Substitutions in a minibinder directed at a bacterial cupin domain

The target is a bacterial cupin domain-containing protein, or possibly one domain of it. Its site consists largely of loops and neighbouring strands, with a small helical contribution, and mixes hydrophobic and charged side chains.

Target sequence: MESQPLPSQQRFVVCHLKEADFKTGGLRGYSAYRDLGVADATGGMAEAHVIRMIAPFRPELSVRHHHILQFQMVYCLKGWFETEFEGVGRHRLVAGSSWVQPPGIRHTVVGWSDDCELLEIHMPTQIETVSDE

Starting sequence of the 76-residue minibinder: MTAAENRENFIKRITVLTEILYDVDKAAGNKDLTKDAFVEPYKNDPGIPTLKGATKEEELAIVKDTIEETLKKKKQ

Predicted structure:
């Protein structure tokens, strides 16, 4: 197995919670993202952000899809978040729970609580999302 | 899933996205609730799933029609 090249440089960063840092954008008005400075500090090796759900789940929003990436973890900070994964079934994260999504696993979000907040980490910063519908 | 089923699901998704954004914008006091105000964010949001098998022109036409119809119903 070949090792990956070492990154050239990374920086120390501290990110304290500021409500104004949650950003909505585009047509997807059901969530807001808070950047944690990881993408910039790692020069594109990783991404980390907090996702806050700001509208109720609607079934029509479910899209079966997969990601082109090297690593992805989701950690539930508040409420609950539920996803169906092809081959491993439906799982619900509650506050304090997490999962690792293997690269390429097909999945669809099936619900979230009104107060849901998640920490999402993925590598690299730039990834591709592909519809499987 | 057939091309027709994919198109139907795409339209339903755009409808729901438009309804959500309309409700959020109205609650925030935003007065620019026109078709063009909703179409422009779609053009600039690469994270919205595309319609498989459609050209970009065909997809955008469906989106514009769907947004227009959705806003018409919301304003009734």
């Amino acid at each position: 197995m070949e090792s990956q090249p070492l990154p050239s440089q990374q920086r120390f960063v501290v990110c304290h919670l500021k409500e104004a840092d949650f950003k909505t954008g585009g047509l997807r008005g059901y969530s807001a993202y808070r950047d944690l400075g990881v993408a910039d500090a790692t020069g594109g090796m990783a991404e980390a952000h907090v996702i806050r759900m700001i509208a109720p789940f609607r079934p029509e929003l479910s899209v079966r899809h997969h990601h082109i990436l090297q690593f992805q973890m989701v950690y539930c900070l508040k409420g609950w978040f539920e996803t169906e994964f092809e081959g491993v079934g439906r799982h619900r994260l509650v506050a304090g729970s997490s999962w690792v999504q293997p690269p390429g696993i097909r999945h669809t979000v099936v619900g979230w609580s009104d107060d849901c907040e998640l920490l999402e980490i993925h590598m690299p910063t730039q990834i591709e999302t592909v519809s499987d519908e | 899933m057939t091309a027709a089923e994919n198109r139907e699901n795409f339209i339903k998704r755009i409808t729901v996205l438009t309804e959500i954004l309309y409700d959020v914008d109205k609650a925030a006091g935003n007065k620019d609730l026109t078709k063009d105000a909703f179409v422009e964010p779609y053009k600039n949001d690469p994270g919205i799933p595309t319609l498989k098998g459609a050209t970009k022109e065909e997809e955008l036409a469906i989106v514009k029609d769907t947004i227009e119809e959705t806003l018409k119903k919301k304003k009734q």

All structures and binding outcomes here are computed, not measured. Each round alters the best design so far, and every substitution is in the binder.

In round 1, predicted binding improves greatly with P41A. Pro41 in binder helix 2 lies against target Gly26, whereas alanine also meets target Leu27 and forms a backbone-to-backbone hydrogen bond with it. Binder Phe38 reaches that leucine too. Proline has no amide hydrogen, so restoring one probably allows the main chains to pair. P41A is carried forward.

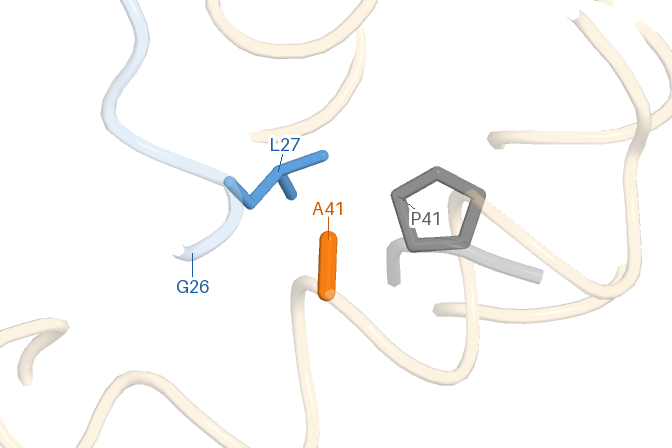
P41A beside target Gly26 and Leu27, with the old side chain gray, the new one orange and target residues blue. In every panel, a dashed line is a polar contact in that particular model; the text goes by what most predictions agree on, which may be fewer bonds.

As a result of L17M+A41K+I48K in round 2, predicted affinity is lost. In helix 1, Met17 gives up the leucine's contacts with target Tyr30 and Leu61. Binder loop residue Ile48 rests against target Leu27 and Arg28, but lysine only grazes the arginine. Binder Lys41 keeps the backbone hydrogen bond. Thinner hydrophobic packing is a plausible cause, and the set is dropped.

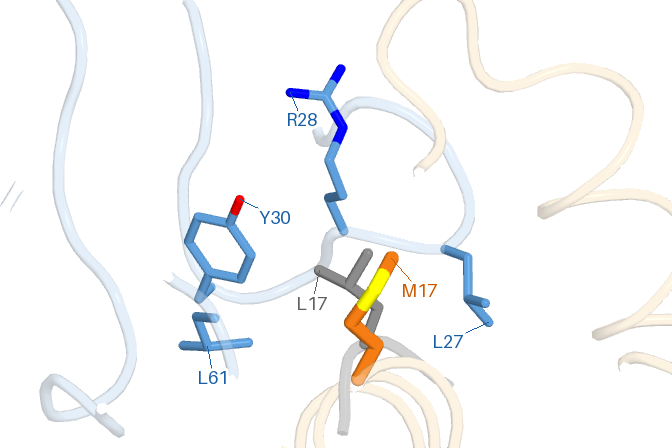
L17M with target Leu27, Arg28, Tyr30 and Leu61.

Should the binder carry N6D+A41L+Y42F, as in round 3, its affinity is expected to fall. Binder Leu41 loses the backbone bond to target Leu27, and binder Asp6 loses the asparagine's hydrogen bond to target Glu133, whose charge may repel it. Binder Phe42 meets target Leu27 as the tyrosine does. The missing hydrogen bonds may explain the decline, and none of the three is kept.

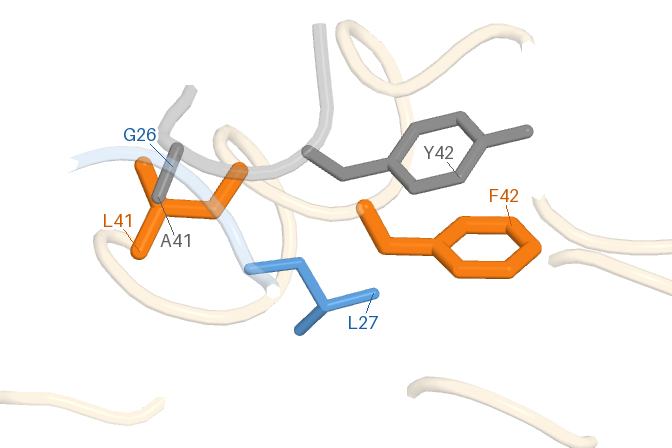
A41L+Y42F with target Gly26 and Leu27.

I20F+T50I, applied in round 4, yields a looser predicted binder. Binder Phe20 adds target Gly29 and Arg58 to its contacts, and binder Ile50 pairs its backbone with target Thr129. However, helix 1 loses its polar links to target Glu133, and its Val16 leaves target Arg58. The larger ring may shift the helix, although its effect is not isolated. The pair is discarded.

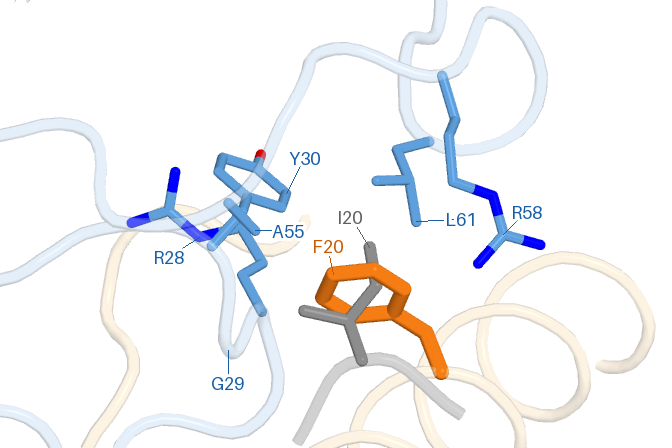
I20F with target Gly29, Tyr30, Arg58 and Leu61.

With T50Q in round 5, predicted binding is essentially unaffected. Threonine and glutamine both merely brush the target strand around Ser131, so this polar exchange in the binder loop appears to have little to act on. Threonine stays.

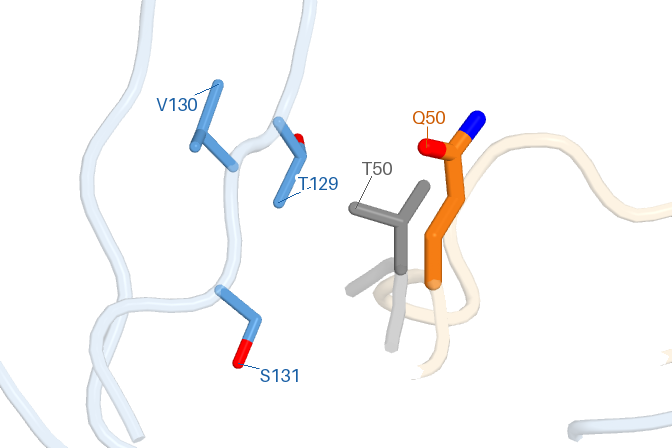
T50Q with target Thr129, Val130 and Ser131.

As a result of L17Y+G47R in round 6, predicted affinity is gained. Binder Tyr17 preserves the leucine's contacts with target Leu27, Arg28, Tyr30 and Leu61. Where the loop glycine hardly reaches the target, arginine lies along target Arg28 and Ile127 and forms a salt bridge with target Glu120. That bridge and the added packing may outweigh the closeness of two positive charges, though the tyrosine could also contribute. Both substitutions are retained.

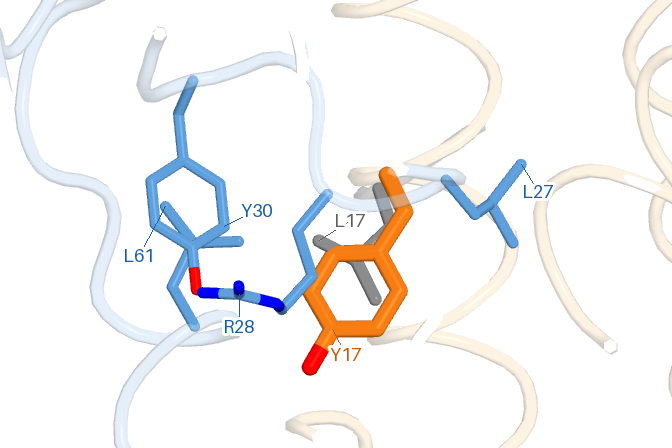
L17Y with target Leu27, Arg28, Tyr30 and Leu61.

When the binder carries N6R+R13M+L21K in round 7, its predicted affinity rises. All three lie in helix 1. Binder Arg6 makes fuller contact with target Glu133, while binder Met13 gives up a salt bridge to that glutamate but stays against target Val63. Binder Lys21 still meets target Leu27, presumably through its aliphatic stem. The contacts do not clearly explain the gain, and all three are carried forward.

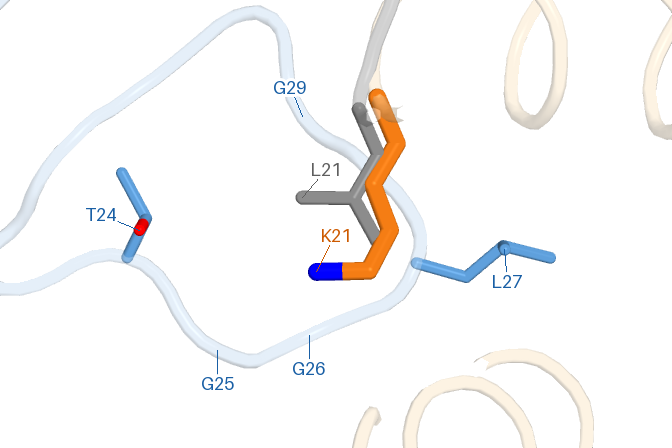
L21K with the target loop around Thr24, Gly26 and Leu27.

M13R+V16A+K31D, applied in round 8, yields a binder predicted to be about equivalent to the best design so far. Binder Arg13 recovers its salt bridge to target Glu133, but the small alanine scarcely reaches target Arg58, Glu60 and Leu61. Binder position 31 has no lasting target contact in either form. Gain and loss may cancel, and the set is not adopted.

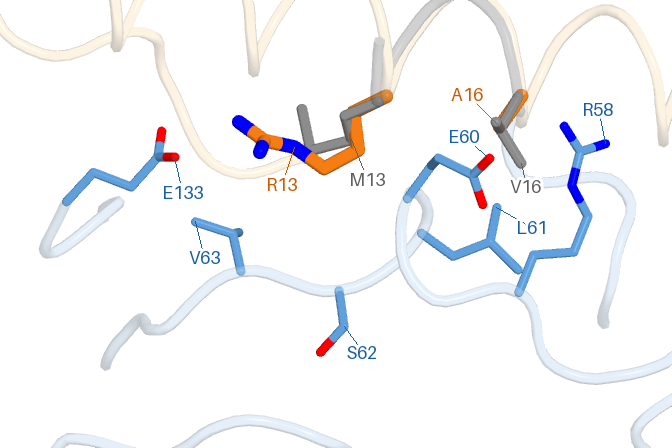
M13R+V16A with target Arg58, Glu60, Leu61, Val63 and Glu133.

With P49Q in round 9, predicted binding suffers. Glutamine keeps the loop proline's contacts with target Val63, His65, Thr129 and Ser131, and adds a hydrogen bond to the histidine. Nearby, however, binder Pro46 loses its backbone bond to target Thr129. The rigid ring at position 49 may help shape the binder loop, and proline is retained.

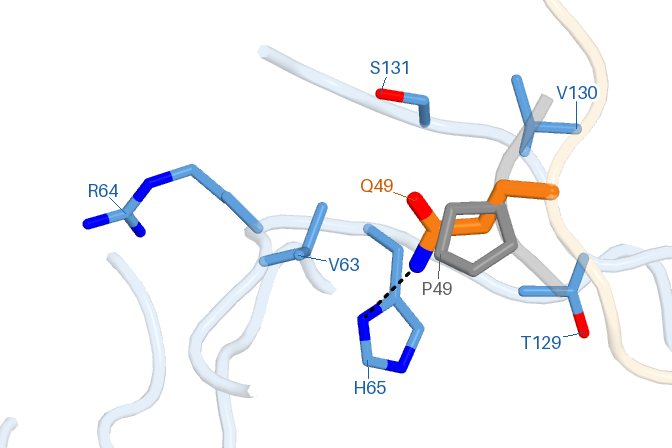
P49Q with target Val63, His65, Thr129 and Ser131.

As a result of F38N in round 10, modelled affinity is lost. This helix 2 position still touches target Leu27, but binder Ile67 no longer does. A small polar amide probably covers the leucine less well than an aromatic ring. Phenylalanine stays.

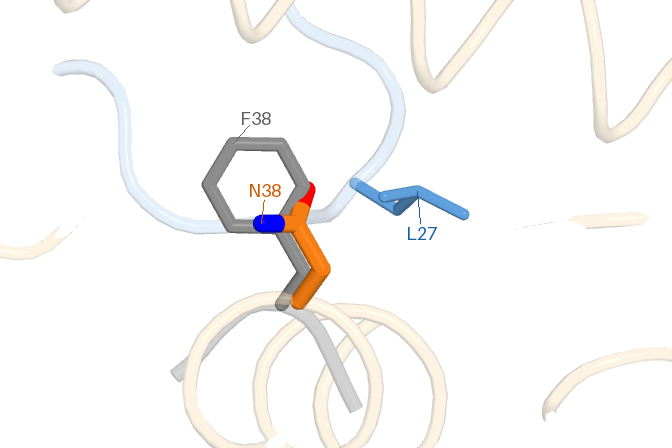
F38N with target Leu27.

Should the binder carry I48M+I67V, as in round 11, its affinity is expected to fall. Binder Met48 keeps contact with target Leu27 and Arg28, whereas the shorter Val67 in helix 3 falls short of the leucine. Binder Arg47 also loses a hydrogen bond that it now makes to target His122 in the best design so far. Either reduced packing or a shifted loop could be responsible, and the pair is dropped.

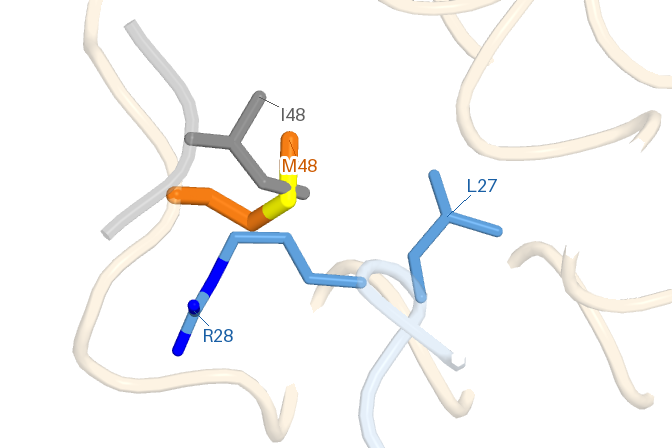
I48M with target Leu27 and Arg28.

E19L+D45N, applied in round 12, yields a much looser predicted binder. Leucine removes the salt bridge from helix 1 to target Arg58. Binder loop residue Asp45 forms a salt bridge with target Arg28 and hydrogen bonds to the backbone of target Leu27 and Arg28; asparagine exchanges these for a bond to the backbone of target Gly25. The lost charge pairing probably matters, though the two shares cannot be separated. Both acids stay.

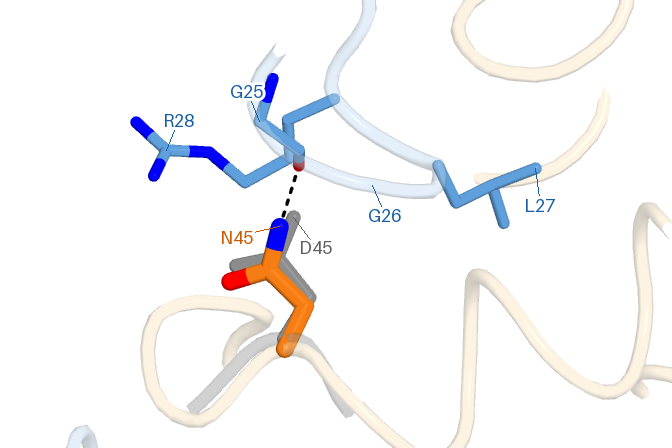
D45N with target Gly25, Gly26, Leu27 and Arg28.

With A41R in round 13, predicted binding is about unchanged. Arginine reproduces the alanine's contacts with target Gly26 and Leu27, including the backbone hydrogen bond. This suggests that the position works mainly through its main chain and can accept a long side chain that leaves the bond intact. Alanine is kept.

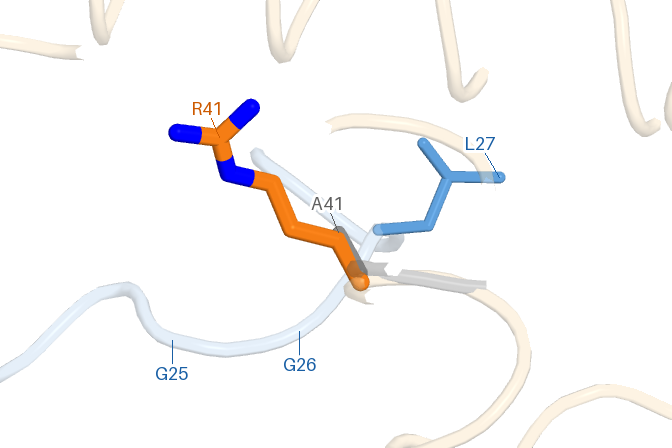
A41R with target Gly25, Gly26 and Leu27.

As a result of R47Y in round 14, predicted affinity is neither clearly gained nor lost. Tyrosine forfeits the salt bridge to target Glu120, but still hydrogen bonds to target His122 and lies against target Arg28 and Ile127. It also reaches target Tyr33 and His49. Broader packing appears to compensate for the charge pair. Arginine remains in place.

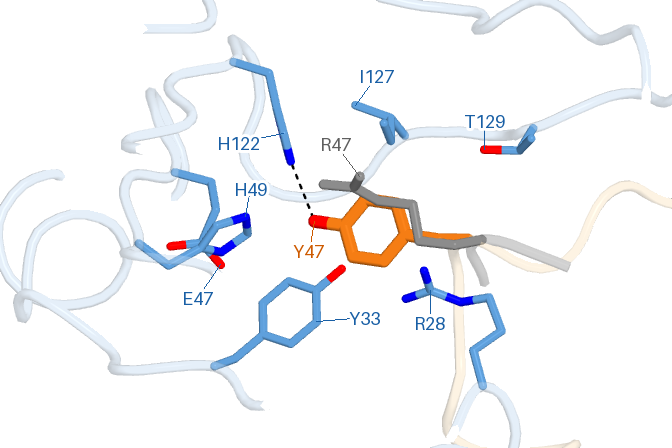
R47Y with target Arg28, Tyr33, His49, His122 and Ile127.

Should the binder carry V16Y, as in round 15, its affinity is predicted to fall. Both residues contact target Arg58, Glu60 and Leu61 from helix 1, so the contacts offer little explanation. The ring may simply fit this surface less comfortably than the compact valine, which is retained.

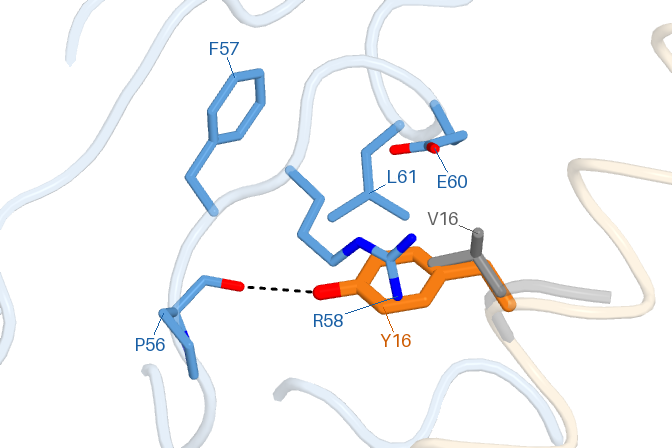
V16Y with target Arg58, Glu60 and Leu61.

D45W, applied in round 16, yields a looser predicted binder. Tryptophan spreads across target Gly25, Gly26, Arg28 and Tyr33, but lacks the aspartate's salt bridge and its hydrogen bonds to the target backbone. Binder Arg47 also loses its bond to target His122. Extra surface apparently does not replace this polar network, and aspartate stays.

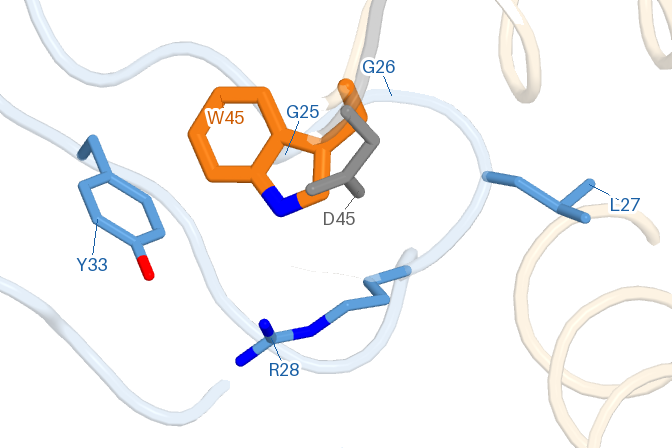
D45W with target Gly25, Gly26, Arg28 and Tyr33.

With N9Y+R47N in round 17, predicted binding suffers greatly. Tyr9 in binder helix 1 gains packing against target Val63 and Glu133. Binder Asn47 retains contact with target Arg28 but loses target Glu120, His122 and Ile127. The short reach of asparagine is the likelier cause, although the tyrosine is not tested alone. Neither is kept.

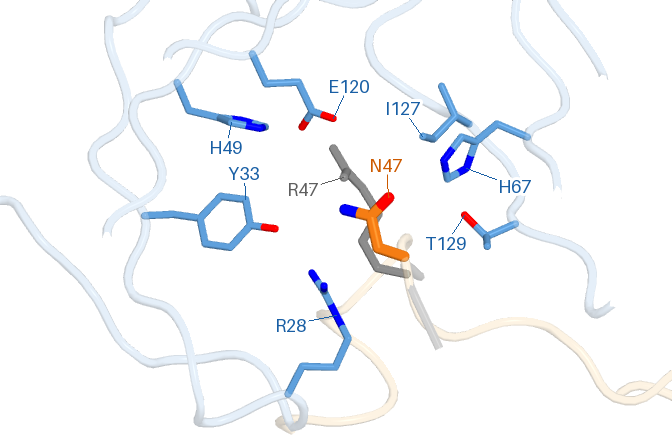
R47N with target Arg28, Glu120 and Ile127.

As a result of V24Y+R47W+T50V in round 18, computed affinity is lost. Tyr24 in binder helix 1 adds contact with target Thr24, and binder Val50 pairs its backbone with target Thr129. Binder Trp47 lies against target Glu120 and His122 without the arginine's salt bridge or hydrogen bond. Covering these polar groups without bonding to them may be costly, and the set is discarded.

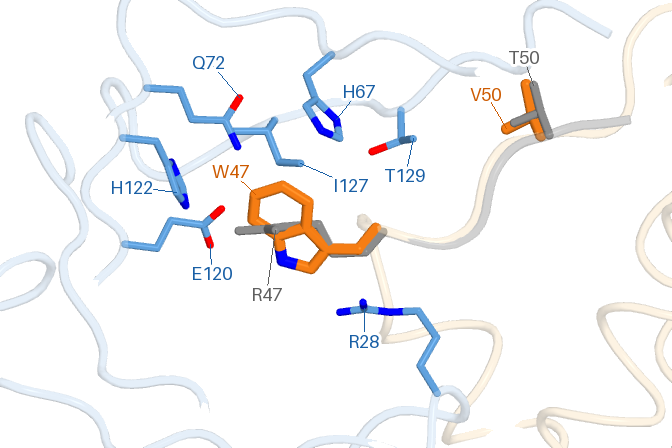
R47W+T50V with target Arg28, His67, Glu120, His122, Ile127 and Thr129.

Should the binder carry R6A+D45Q+I48N, as in round 19, its affinity is expected to fall sharply. Binder Gln45 preserves the hydrogen bonds to the target backbone but cannot form the salt bridge with target Arg28. Binder Asn48 withdraws from target Leu27 and Arg28, and binder Ala6 no longer reaches target Glu133. Losing charge pairing and hydrophobic cover together plausibly explains the size of the drop. The set is not adopted.

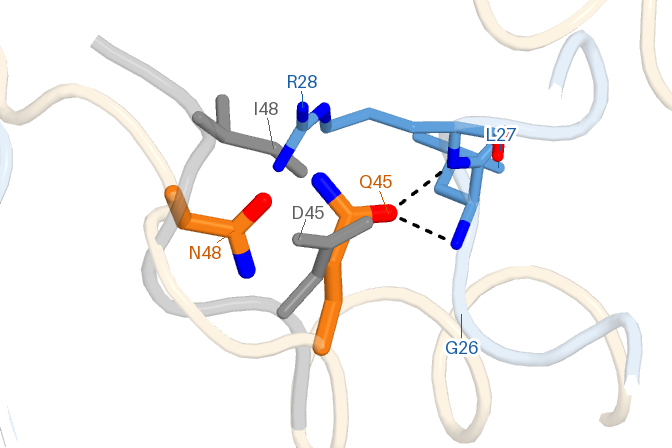
D45Q+I48N with target Gly26, Leu27 and Arg28.

The best design overall is that of round 7, which carries N6R+R13M+L17Y+L21K+P41A+G47R. It ranks far above the starting design in predicted binding, and its interface is modelled with confidence.

Its sequence is: MTAAERRENFIKMITVYTEIKYDVDKAAGNKDLTKDAFVEAYKNDPRIPTLKGATKEEELAIVKDTIEETLKKKKQ

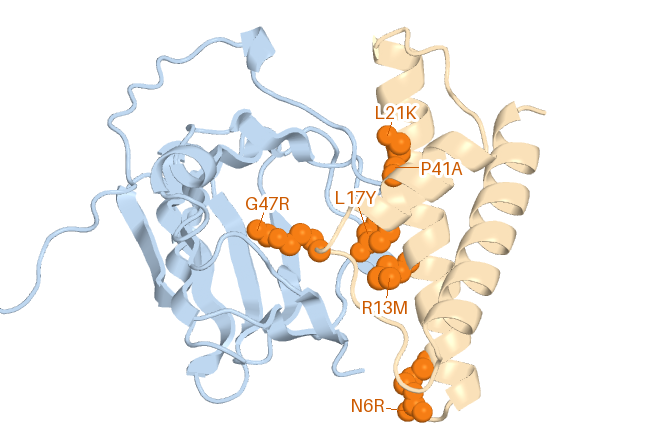
The whole final complex, with the target pale blue, the binder pale orange and side chains that differ from the start as orange spheres.

Taken together, the predictions favor a binder that encloses the target loop at Leu27 and Arg28. Binder Ile14, Tyr17, Phe38, Tyr42, Ile48 and Ile67 surround the leucine with aliphatic and aromatic groups. Binder position 41 does best with a residue that keeps both the packing and the backbone hydrogen bond to it, as alanine and arginine do. Aspartate is favored at binder position 45, where it engages the loop backbone and the charge of target Arg28. Binder position 47 suits a long side chain that can hydrogen bond to target His122, either arginine or tyrosine.

Around this core, the predictions favor a compact valine at binder position 16, proline at 49 and, less certainly, glutamate at 19 opposite target Arg58. They disfavor proline at binder position 41, asparagine at 38, glutamine at 49 and large aromatic rings at 16 or 45. On the weaker evidence of combined substitutions, neutral amides at 45, asparagine or tryptophan at 47 and polar residues at 48 are also best avoided. Added bulk does not improve predicted binding here when it comes at the expense of established hydrogen bonds and salt bridges.